The target is a bacterial WbqC family protein, and the binder is a nanobody, numbered sequentially along its chain.

Target sequence: MKGAIMQPYFLPYIGYFQLISAVDVFVIYDNIKYTKKGWINRNRMLSNGGDVLFSIPIKKDSDSLDVVQRKLSVDFDRAKLLNQLKGAYLKASNFDSAYRLVEKILHFDNDNLFFFIFNSVKEICAYLDIETDIKISSEIGINHRLKSQEKVIAICKEIGVNCYINSMGGVELYSSSEFKKYDIELNFLRTNISPYPQGGVNFVSHLSIIDLLMHCDKEMVKSKLKDYSLVDAKLC

Starting nanobody: DVQLVESGGGLVQPGGSLRLSCAASESIGMGEYDAWYRQGPGEQRELVAVILFEQGIKYADSVKGRFTISRDNAKNMVYLLMSNLRPEDTAVYYCNRNGDGPWGQGTQVTVSS

The predicted pose of the binder on its target:
């Protein structure tokens, strides 16, 4: 059984969905602290030839709270964000389908930060025909005080994962020999970013999945879900 | 392939400070990391510091408390602020994304009295 574990990210880049698509089970951390100026609630889109930030606003609260304990701001103006997206992407070749999807995501009736993001991930997976089993980390019966590599291994053991796939960000953090002690193979997913028409002069990589969805039809995006390579941990 | 170009090395006395810069040709993306490595004369290249896209940071034990890695996303720059430099910090310093090639020429740091 192949598995991966990631933080929740709002409308993340294609590599996040490549990772979901590459595994049998995908676990999202709800029981981690929210990081200010991180990427849980914000991302980048293309506007006027340059990348700009967009975000879902978070209600002010304690920095010690987990993502699942945080709420969206009552001031969240969904219509303003939708108009910003329309202004950026109205001429994109797949605007109608992509905008309808984002409109559904943004109108999800839940003010919980984690579940709002979780729904957005599931909606994009459904649009792309990704059938991976998506689990919530707090619902897995492990010692949740474990950290880093030990927490990953504990989750893998509990849910029966013997092939763990991580993004390249983990290459310097995780030890293949430690995973092998528990009969878990460790691999890393490297996203191959192939250009697509963005309506500009130079291709801008690593934007929100929304940019790709706006410019590529469903079948083109599904083909890009497969455009990655696996790196053996010993090569790193 | 992303190109990363190192600068800011030089000759400094023990206890001195230097700030290394790494100019990246592309923005860093989710699931990626930038890192500083160093290679002393006749030695293997070793990890010095890591900075993830998501702002996670790791240091080699030999530099903890003396070196600080940081990133300026607007400029696509990664920095290594080196303080309290020691002769054993003498090396060619490299920055790289994901530990993948291609490797640049690096920047020489020499710490001598």
């Amino acid at each position: 059984m192949k598995g991966a574990i990631m933080q929740p990210y709002f409308l993340p880049y294609i590599g996040y969905f490549q990772l979901i698509s590459a595994v049998d089970v995908f676990v999202i951390y709800d029981n981690i602290k929210y990081t200010k100026k991180g990427w849980i609630n914000r991302n980048r889109m293309l506007s006027n030839g340059g990348d700009v930030l967009f975000s879902i606003p978070i209600k002010k609260d304690s920095d010690s709270l987990d993502v699942v304990q945080r709420k969206l701001s009552v001031d969240f103006d969904r219509a303003k964000l939708l108009n910003q997206l329309k202004g950026a992407y109205l001429k994109a070749s797949n605007f109608d389908s992509a905008y309808r999807l984002v409109e559904k995501i943004l109108h999800f009736d839940n003010d919980n930060l984690f579940f709002f993001i979780f729904n957005s991930v599931k909606e994009i997976c459904a649009y792309l025909d990704i059938e991976t089993d998506i689990k919530i980390s707090s619902e897995i019966g492990i010692n949740h005080r474990l950290k880093s590599q030990e927490k990953v291994i504990a989750i893998c053991k509990e849910i029966g994962v013997n092939c763990y796939i991580n993004s390249m960000g983990g290459v310097e953090l995780y030890s293949s020999s430690e995973f092998k002690k528990y009969d878990i193979e460790l691999n890393f997913l490297r996203t191959n970013i192939s250009p697509y028409p963005q309506g500009g002069v130079n291709f801008v990589s690593h934007l929100s999945i929304i940019d790709l969805l706006m410019h590529c039809d469903k079948e083109m995006v599904k083909s890009k879900l497969k455009d990655y390579s696996l790196v053996d941990a010993k090569l790193c | 392939d992303v190109q990363l170009v190192e600068s800011g090395g030089g000759l400094v006395q023990p206890g001195g400070s230097l700030r290394l810069s790494c100019a990246a040709s592309e923005s860093i993306g989710m699931g990626e990391y930038d890192a500083w490595y160093r290679q002393g004369p006749g030695e293997q290249r070793e990890l010095v510091a890591v900075i993830l896209f998501e702002q996670g940071i790791k240091y080699a034990d030999s530099v903890k408390g003396r070196f600080t890695i940081s990133r300026d996303n607007a400029k696509n720059m990664v920095y290594l602020l080196m303080s309290n430099l020691r002769p054993e910090d003498t090396a060619v310093y490299y920055c790289n994304r994901n530990g993948d090639g291609p490797w640049g020429q690096g920047t020489q740091v020499t710490v001598s009295s």

Every structure and binding effect described here is inferred by computation, and none has been observed in an experiment.

With the starting nanobody as the current lead, what does Gly56→Tyr in CDR2 do?

Result: The variant is expected to be a weaker binder. Gly56 makes no consistent contact with the target, and with tyrosine there the nanobody cannot be placed reliably. One possibility is that the large ring does not fit among its present neighbours. The starting design remains the lead.

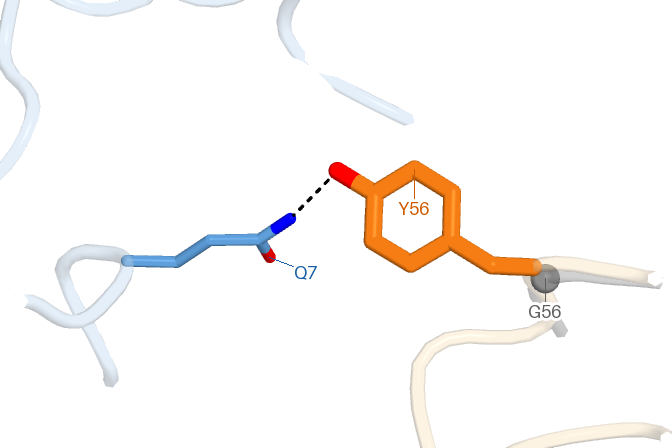
Gly56→Tyr near the target's Gln7, with the old side chain in gray, the new one in orange and target residues in blue. These views use one predicted model apiece and draw its polar contacts as dashes; the text goes by what most predictions agree on, which may be fewer bonds.

How does the nanobody fare with Met30→Val and Glu32→Val, both in CDR1?

Result: A much weaker binder is expected. In the current lead, Met30 nestles among the target's Tyr9, Pro12, Tyr13 and Tyr16, and its backbone hydrogen-bonds to Tyr13. Glu32 lies against the target's His206 and hydrogen-bonds to it.

The variant has no dependable binding mode. Short, branched valine probably cannot reach as far into the aromatic cluster as methionine, and it has no side-chain group for hydrogen bonding. Either replacement could be responsible, and neither is kept.

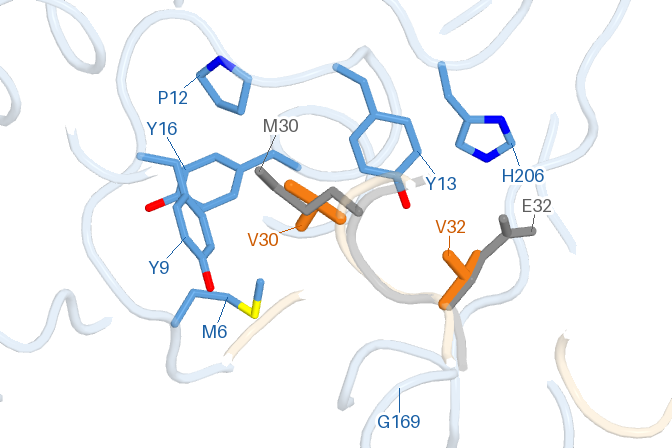
Met30→Val and Glu32→Val, with the target's Tyr9, Pro12, Tyr13, Tyr16 and His206.

What follows from pairing Glu54→Trp in CDR2 with Asn98→Val in CDR3?

Result: This pair is expected to make the nanobody a far weaker binder. Glu54 only grazes the target's Tyr9 in the current lead, while Asn98 rests against the target's Met168. Both replacements trade a polar side chain for a hydrophobic one, and tryptophan adds considerable bulk. The variant's position on the target is too uncertain to show which change does the harm, and both are dropped.

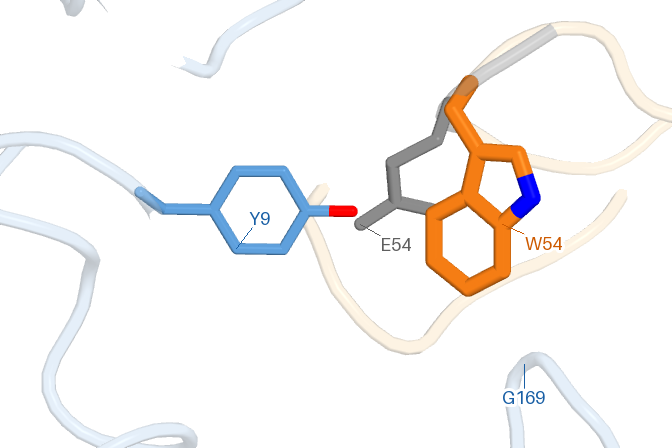
Glu54→Trp, with the target's Tyr9 and Gly169.

What happens with Tyr33→Arg in CDR1 together with Gln55→Tyr in CDR2?

Result: The expectation is a much weaker binder. Tyr33 covers the target's Met168, Gly169, Val171 and Glu172, and hydrogen-bonds to Glu172. Gln55 hydrogen-bonds to the backbone of the target's Lys37.

Arginine might seem a natural partner for Glu172, but no trustworthy complex emerges. Losing the broad tyrosine ring, losing the glutamine amide, or both could account for this. The lead is unchanged.

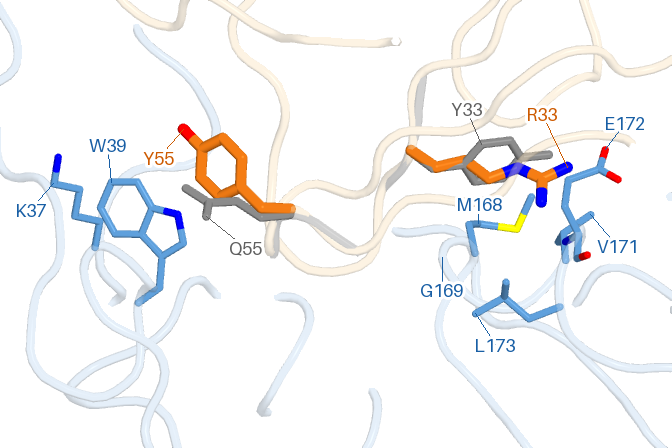
Tyr33→Arg and Gln55→Tyr laid onto the earlier design's pose, with the target's Lys37, Trp39, Met168, Gly169, Val171 and Glu172.

What is the effect of Phe53→Met alone, in CDR2?

Result: The variant is expected to be a weaker binder than the current lead. Phe53 leans on the target's Trp39, pairing one aromatic side chain with another. Methionine is also hydrophobic, but it is flexible and has no flat face to offer. With no reliable placement for the variant, that explanation remains an inference. Phe53 stays.

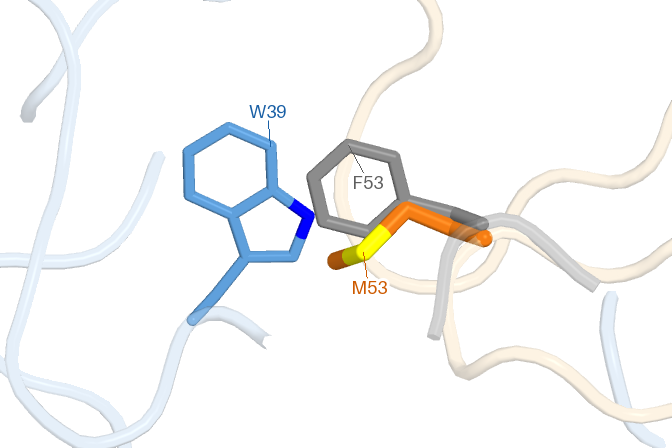
Phe53→Met beside the target's Trp39.

And what about Phe53→Ile?

Result: Here too a weaker binder is expected, and the way it would sit on the target is unresolved. Isoleucine is stiffer than methionine, but it also lacks a ring. Taken together, the two variants suggest that the target's Trp39 prefers an aromatic partner to a merely hydrophobic one. Phe53 is again retained.

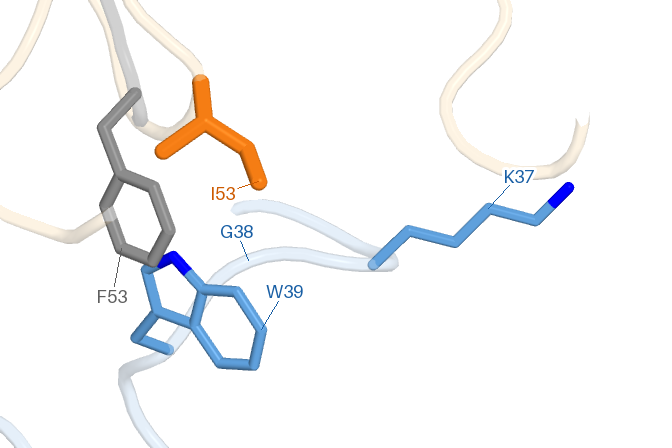
Phe53→Ile, with the target's Lys37, Gly38 and Trp39.

How do the adjacent CDR1 replacements Glu32→Met and Tyr33→Asp compare with the current lead?

Result: The variant is expected to be about as strong a binder as the lead. However, it docks differently. Glu32 engaged the target's His206, whereas Met32 touches its Thr35 and Lys37. Tyr33 lay over the target's Met168, Gly169, Val171 and Glu172, whereas Asp33 forms a salt bridge with its Arg44.

The new contacts may compensate for the old ones, so the tie does not show that these residues are interchangeable in the original orientation. The starting design continues as lead.

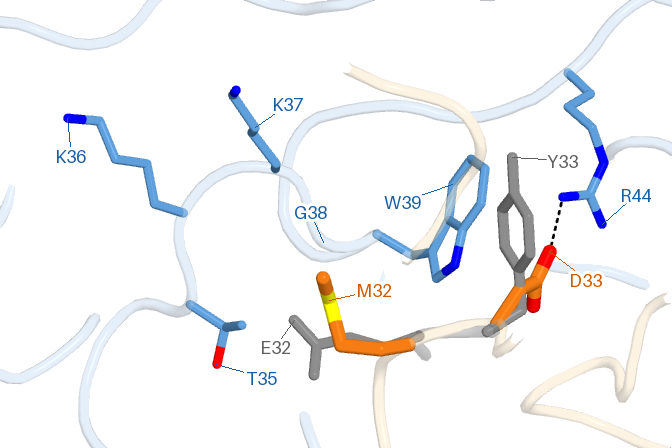
Glu32→Met and Tyr33→Asp, with the old binder laid onto the new pose, near the target's Thr35, Lys37 and Arg44.

What comes of combining Leu52→Thr with Gly56→Tyr in CDR2?

Result: This combination is expected to be a stronger binder. Leu52 touched the target's Gly169, and Thr52 keeps that contact while also meeting Leu173. Where Gly56 had no steady partner, Tyr56 sets its ring against the target's Leu173 and hydrogen-bonds to Gln7. The gain comes despite the loss of two hydrogen bonds, from the nanobody's Met30 backbone to the target's Tyr13 and from the nanobody's Tyr33 to the target's Glu172.

Tyr56 was unfavorable by itself, so its value appears to depend on position 52, where the smaller threonine may leave room for the ring. Thr52 has not been tried alone. Both replacements enter the new lead.

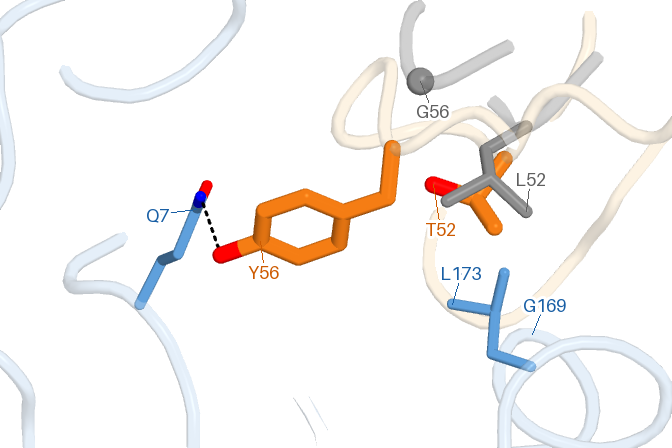
Leu52→Thr and Gly56→Tyr, with the target's Gln7, Gly169 and Leu173.

On this lead, what does Gly31→Phe in CDR1 do?

Result: Phe31 is expected to make the nanobody a stronger binder. Gly31 offered only backbone hydrogen bonds, to the backbone of the target's Met168 and Gly169. Phenylalanine keeps the bond to Gly169 and reaches into a largely hydrophobic pocket, lined by Met6, Ser167 and Leu189 from the target's strands and by Gly15 and Leu19 from a helix.

Elsewhere, the nanobody's Tyr33 leaves the target's Met168, its Thr52 leaves Gly169, and its framework Tyr37 stops hydrogen-bonding to Glu172. Burying the ring seems to outweigh these losses. As the only replacement, Phe31 earns the credit and joins the lead.

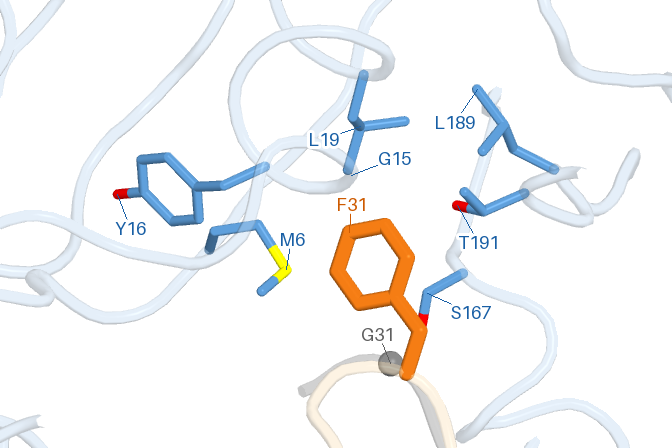
Gly31→Phe among the target's Met6, Gly15, Leu19, Ser167 and Leu189.

How does the design respond to Gly29→Leu and Phe31→Leu in CDR1?

Result: It is expected to become a far weaker binder. Gly29 only brushed the target's Arg44 and His206, and Leu29 now presses against His206. Leu31 keeps the backbone bond to the target's Gly169 and still touches Met6, Gly15 and Ser167, but falls short of Leu19 and Leu189.

The nanobody's Tyr33 and Tyr37 recover their contacts with the target's Met168 and Glu172, respectively, while its Thr52 loses Leu173 and its Phe53 loses a contact with Tyr9. An underfilled pocket and a loop disturbed at position 29 are both plausible causes. Neither replacement is adopted.

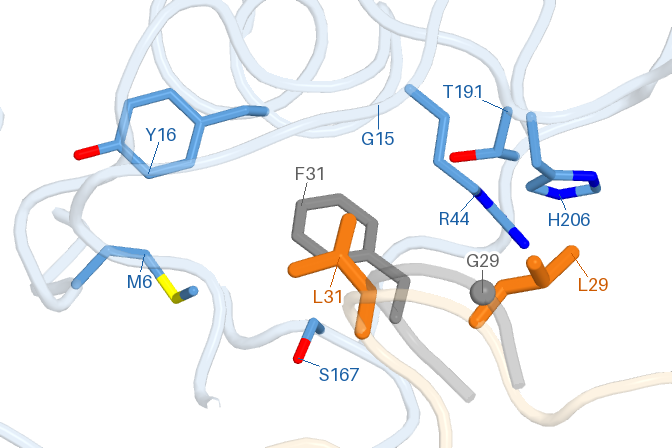
Gly29→Leu and Phe31→Leu, with the target's Met6, Gly15, Arg44, Ser167 and His206.

What is the outcome of Ile28→Tyr in CDR1 with Thr52→Phe in CDR2?

Result: The variant is expected to be a much weaker binder. Ile28 skimmed the target's Arg44, and Tyr28 makes similarly slight contact with Trp39. Phe52 touches the target's Gly169 as well as the Leu173 that threonine reached, but the whole nanobody shifts.

Its Ser27, Phe31 and Phe53 gain contacts with the target's Arg44, Tyr16 and Met6, respectively. In exchange, Phe31 loses the target's Leu189, Phe53 loses Trp39, and Glu54 loses a contact with Gln7. Crowding at position 52 would fit the earlier results, although Tyr28 may contribute. The current lead stands.

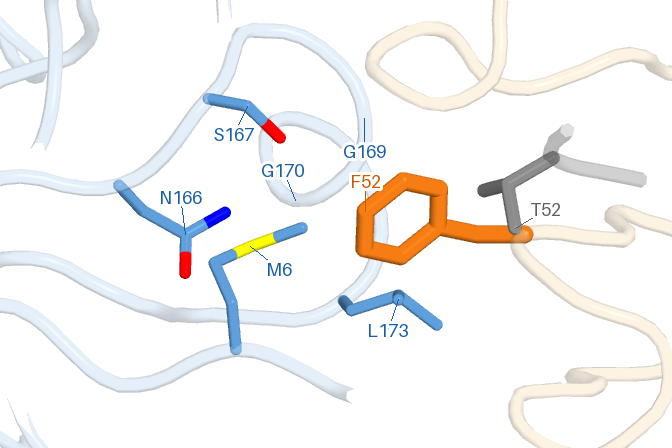
Thr52→Phe, with the target's Met6, Ser167, Gly169 and Leu173.

What do Phe31→Ile in CDR1 and Glu54→Lys in CDR2 do together?

Result: A far weaker binder is the expected outcome. In the current lead, Phe31 fills the pocket between the target's Met6 and Leu189, and Glu54 lies against the target's Gln7. The variant yields no credible arrangement to compare. Isoleucine branches next to the backbone and may suit the pocket poorly, while lysine reverses the charge at position 54. Their effects cannot be separated, and both are discarded.

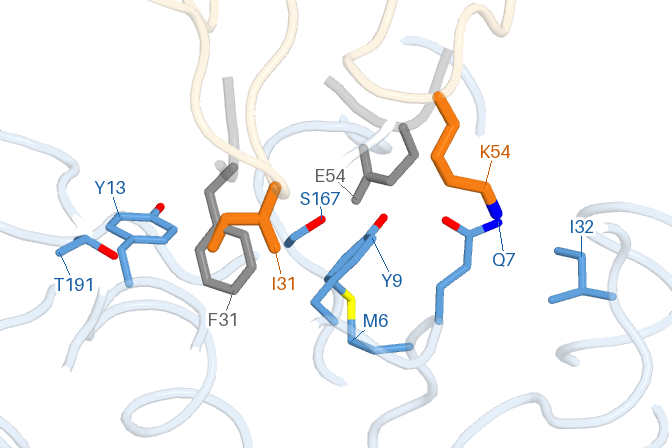
Phe31→Ile and Glu54→Lys, with the target's Met6, Gln7, Tyr9 and Ser167.

What happens when CDR1 receives Ser27→Trp and Glu32→Leu?

Result: The variant is expected to be a stronger binder. Ser27 hardly reached the target's Arg44, whereas Trp27 spreads across Trp39 and the strand residues Arg44, Asp51 and Leu53. A broad indole ring suits such a mixed surface, since it can lie against aromatic, aliphatic and arginine side chains alike.

Glu32, by now only loosely in touch with the target's Gly169 and His206, gives way to a leucine that sits against His206. The change in contacts is larger at position 27, but the gain belongs to the pair. Both are carried into the new lead.

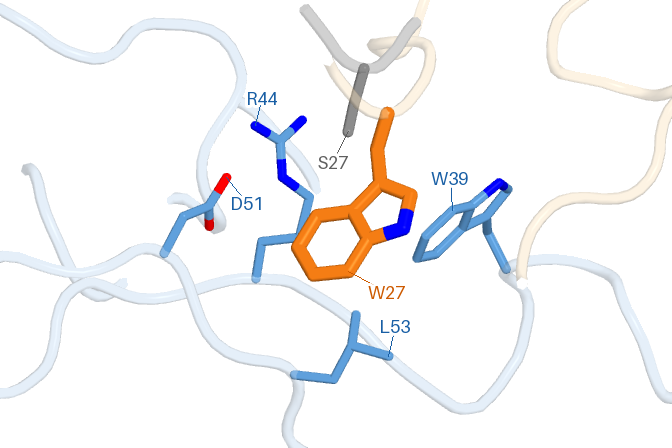
Ser27→Trp, with the target's Trp39, Arg44, Asp51 and Leu53.

What is the effect of Trp27→Ser and Phe31→Gly, which restore two starting residues in CDR1?

Result: Relative to the current lead, this is expected to be a weaker binder. Ser27 retains only the target's Arg44 from the patch that tryptophan covered. Gly31 preserves the backbone bond to the target's Gly169 but leaves the pocket empty. The nanobody's Met30 also moves, gaining the target's Gly15 and losing Tyr9 and Pro12.

This supports the value of the two rings together, without measuring Trp27 separately. Both stay in the lead.

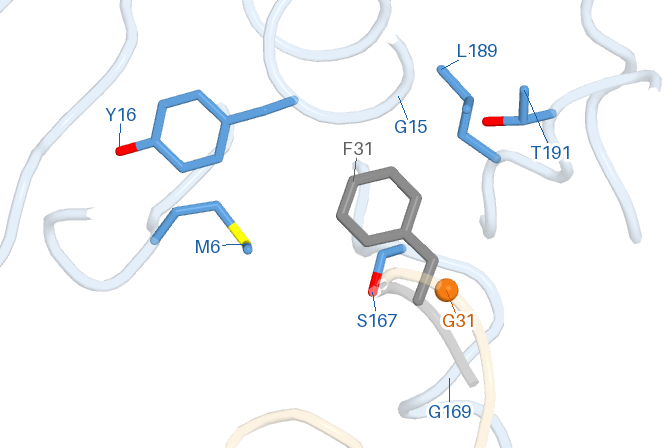
Phe31→Gly, with the target's Met6, Gly15, Ser167, Gly169 and Leu189.

How does the single CDR1 replacement Gly29→Asn fare?

Result: It is expected to give a much weaker binder. Gly29 lay at the fringe of the target's Arg44 and His206, while Asn29 contacts Tyr13 and His206 and hydrogen-bonds to the latter. The nanobody also gains hydrogen bonds from its Met30 backbone to the target's Ser167 and from its Tyr33 to Glu172.

However, Met30 loses the target's Pro12, and Phe31 turns toward Tyr13 and away from Met6 and Leu19. A side chain at position 29 probably unseats these hydrophobic anchors, at a cost the new bonds do not repay. This also fits the variant containing Leu29. Gly29 is kept.

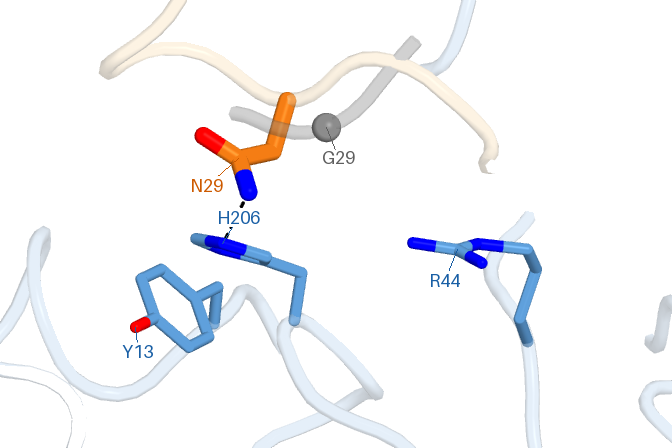
Gly29→Asn, with the target's Tyr13, Arg44 and His206.

The best design overall carries Ser27→Trp, Gly31→Phe, Glu32→Leu, Leu52→Thr and Gly56→Tyr. It is expected to be a far stronger binder than the starting nanobody, and its interface is predicted with confidence.

Final nanobody: DVQLVESGGGLVQPGGSLRLSCAASEWIGMFLYDAWYRQGPGEQRELVAVITFEQYIKYADSVKGRFTISRDNAKNMVYLLMSNLRPEDTAVYYCNRNGDGPWGQGTQVTVSS

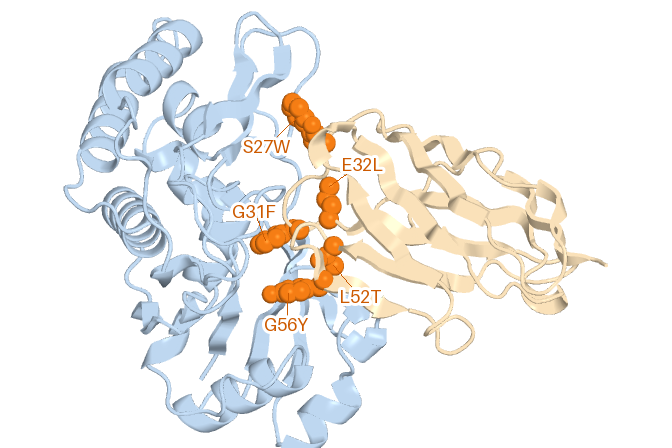
The whole final complex, with the target in pale blue, the nanobody in pale orange and the side chains that differ from the start as orange spheres.

For this target, the predictions favor well-seated hydrophobic side chains in CDR1. The clearest case is phenylalanine at position 31, filling the target's pocket of Met6, Gly15, Leu19, Ser167 and Leu189 while its backbone bonds to Gly169. Around it, the favored design keeps glycine at 29 and methionine at 30, the latter in the target's cluster of Tyr9, Pro12, Tyr13 and Tyr16. Tryptophan at 27, over the target's Trp39 and Arg44, and leucine at 32, against His206, are favored as a pair.

In CDR2, the predictions favor an aromatic ring at 53 beside the target's Trp39, and a small threonine at 52 combined with tyrosine at 56, which reaches Leu173 and Gln7. The nanobody's Tyr33, Leu47, Val50 and Lys58 complete the contact around the target's Glu172, and its framework Asn73 hydrogen-bonds to the backbone of the target's Lys37.

The predictions argue against adding a side chain at 29, using methionine or isoleucine at 53, and placing Tyr56 alongside Leu52. With less certainty, because they were tested only in pairs, they also disfavor valine at 30, leucine or isoleucine at 31, phenylalanine at 52, and tryptophan or lysine at 54. Extra hydrogen bonds are not favored when they come at the cost of the fit of Met30 and Phe31.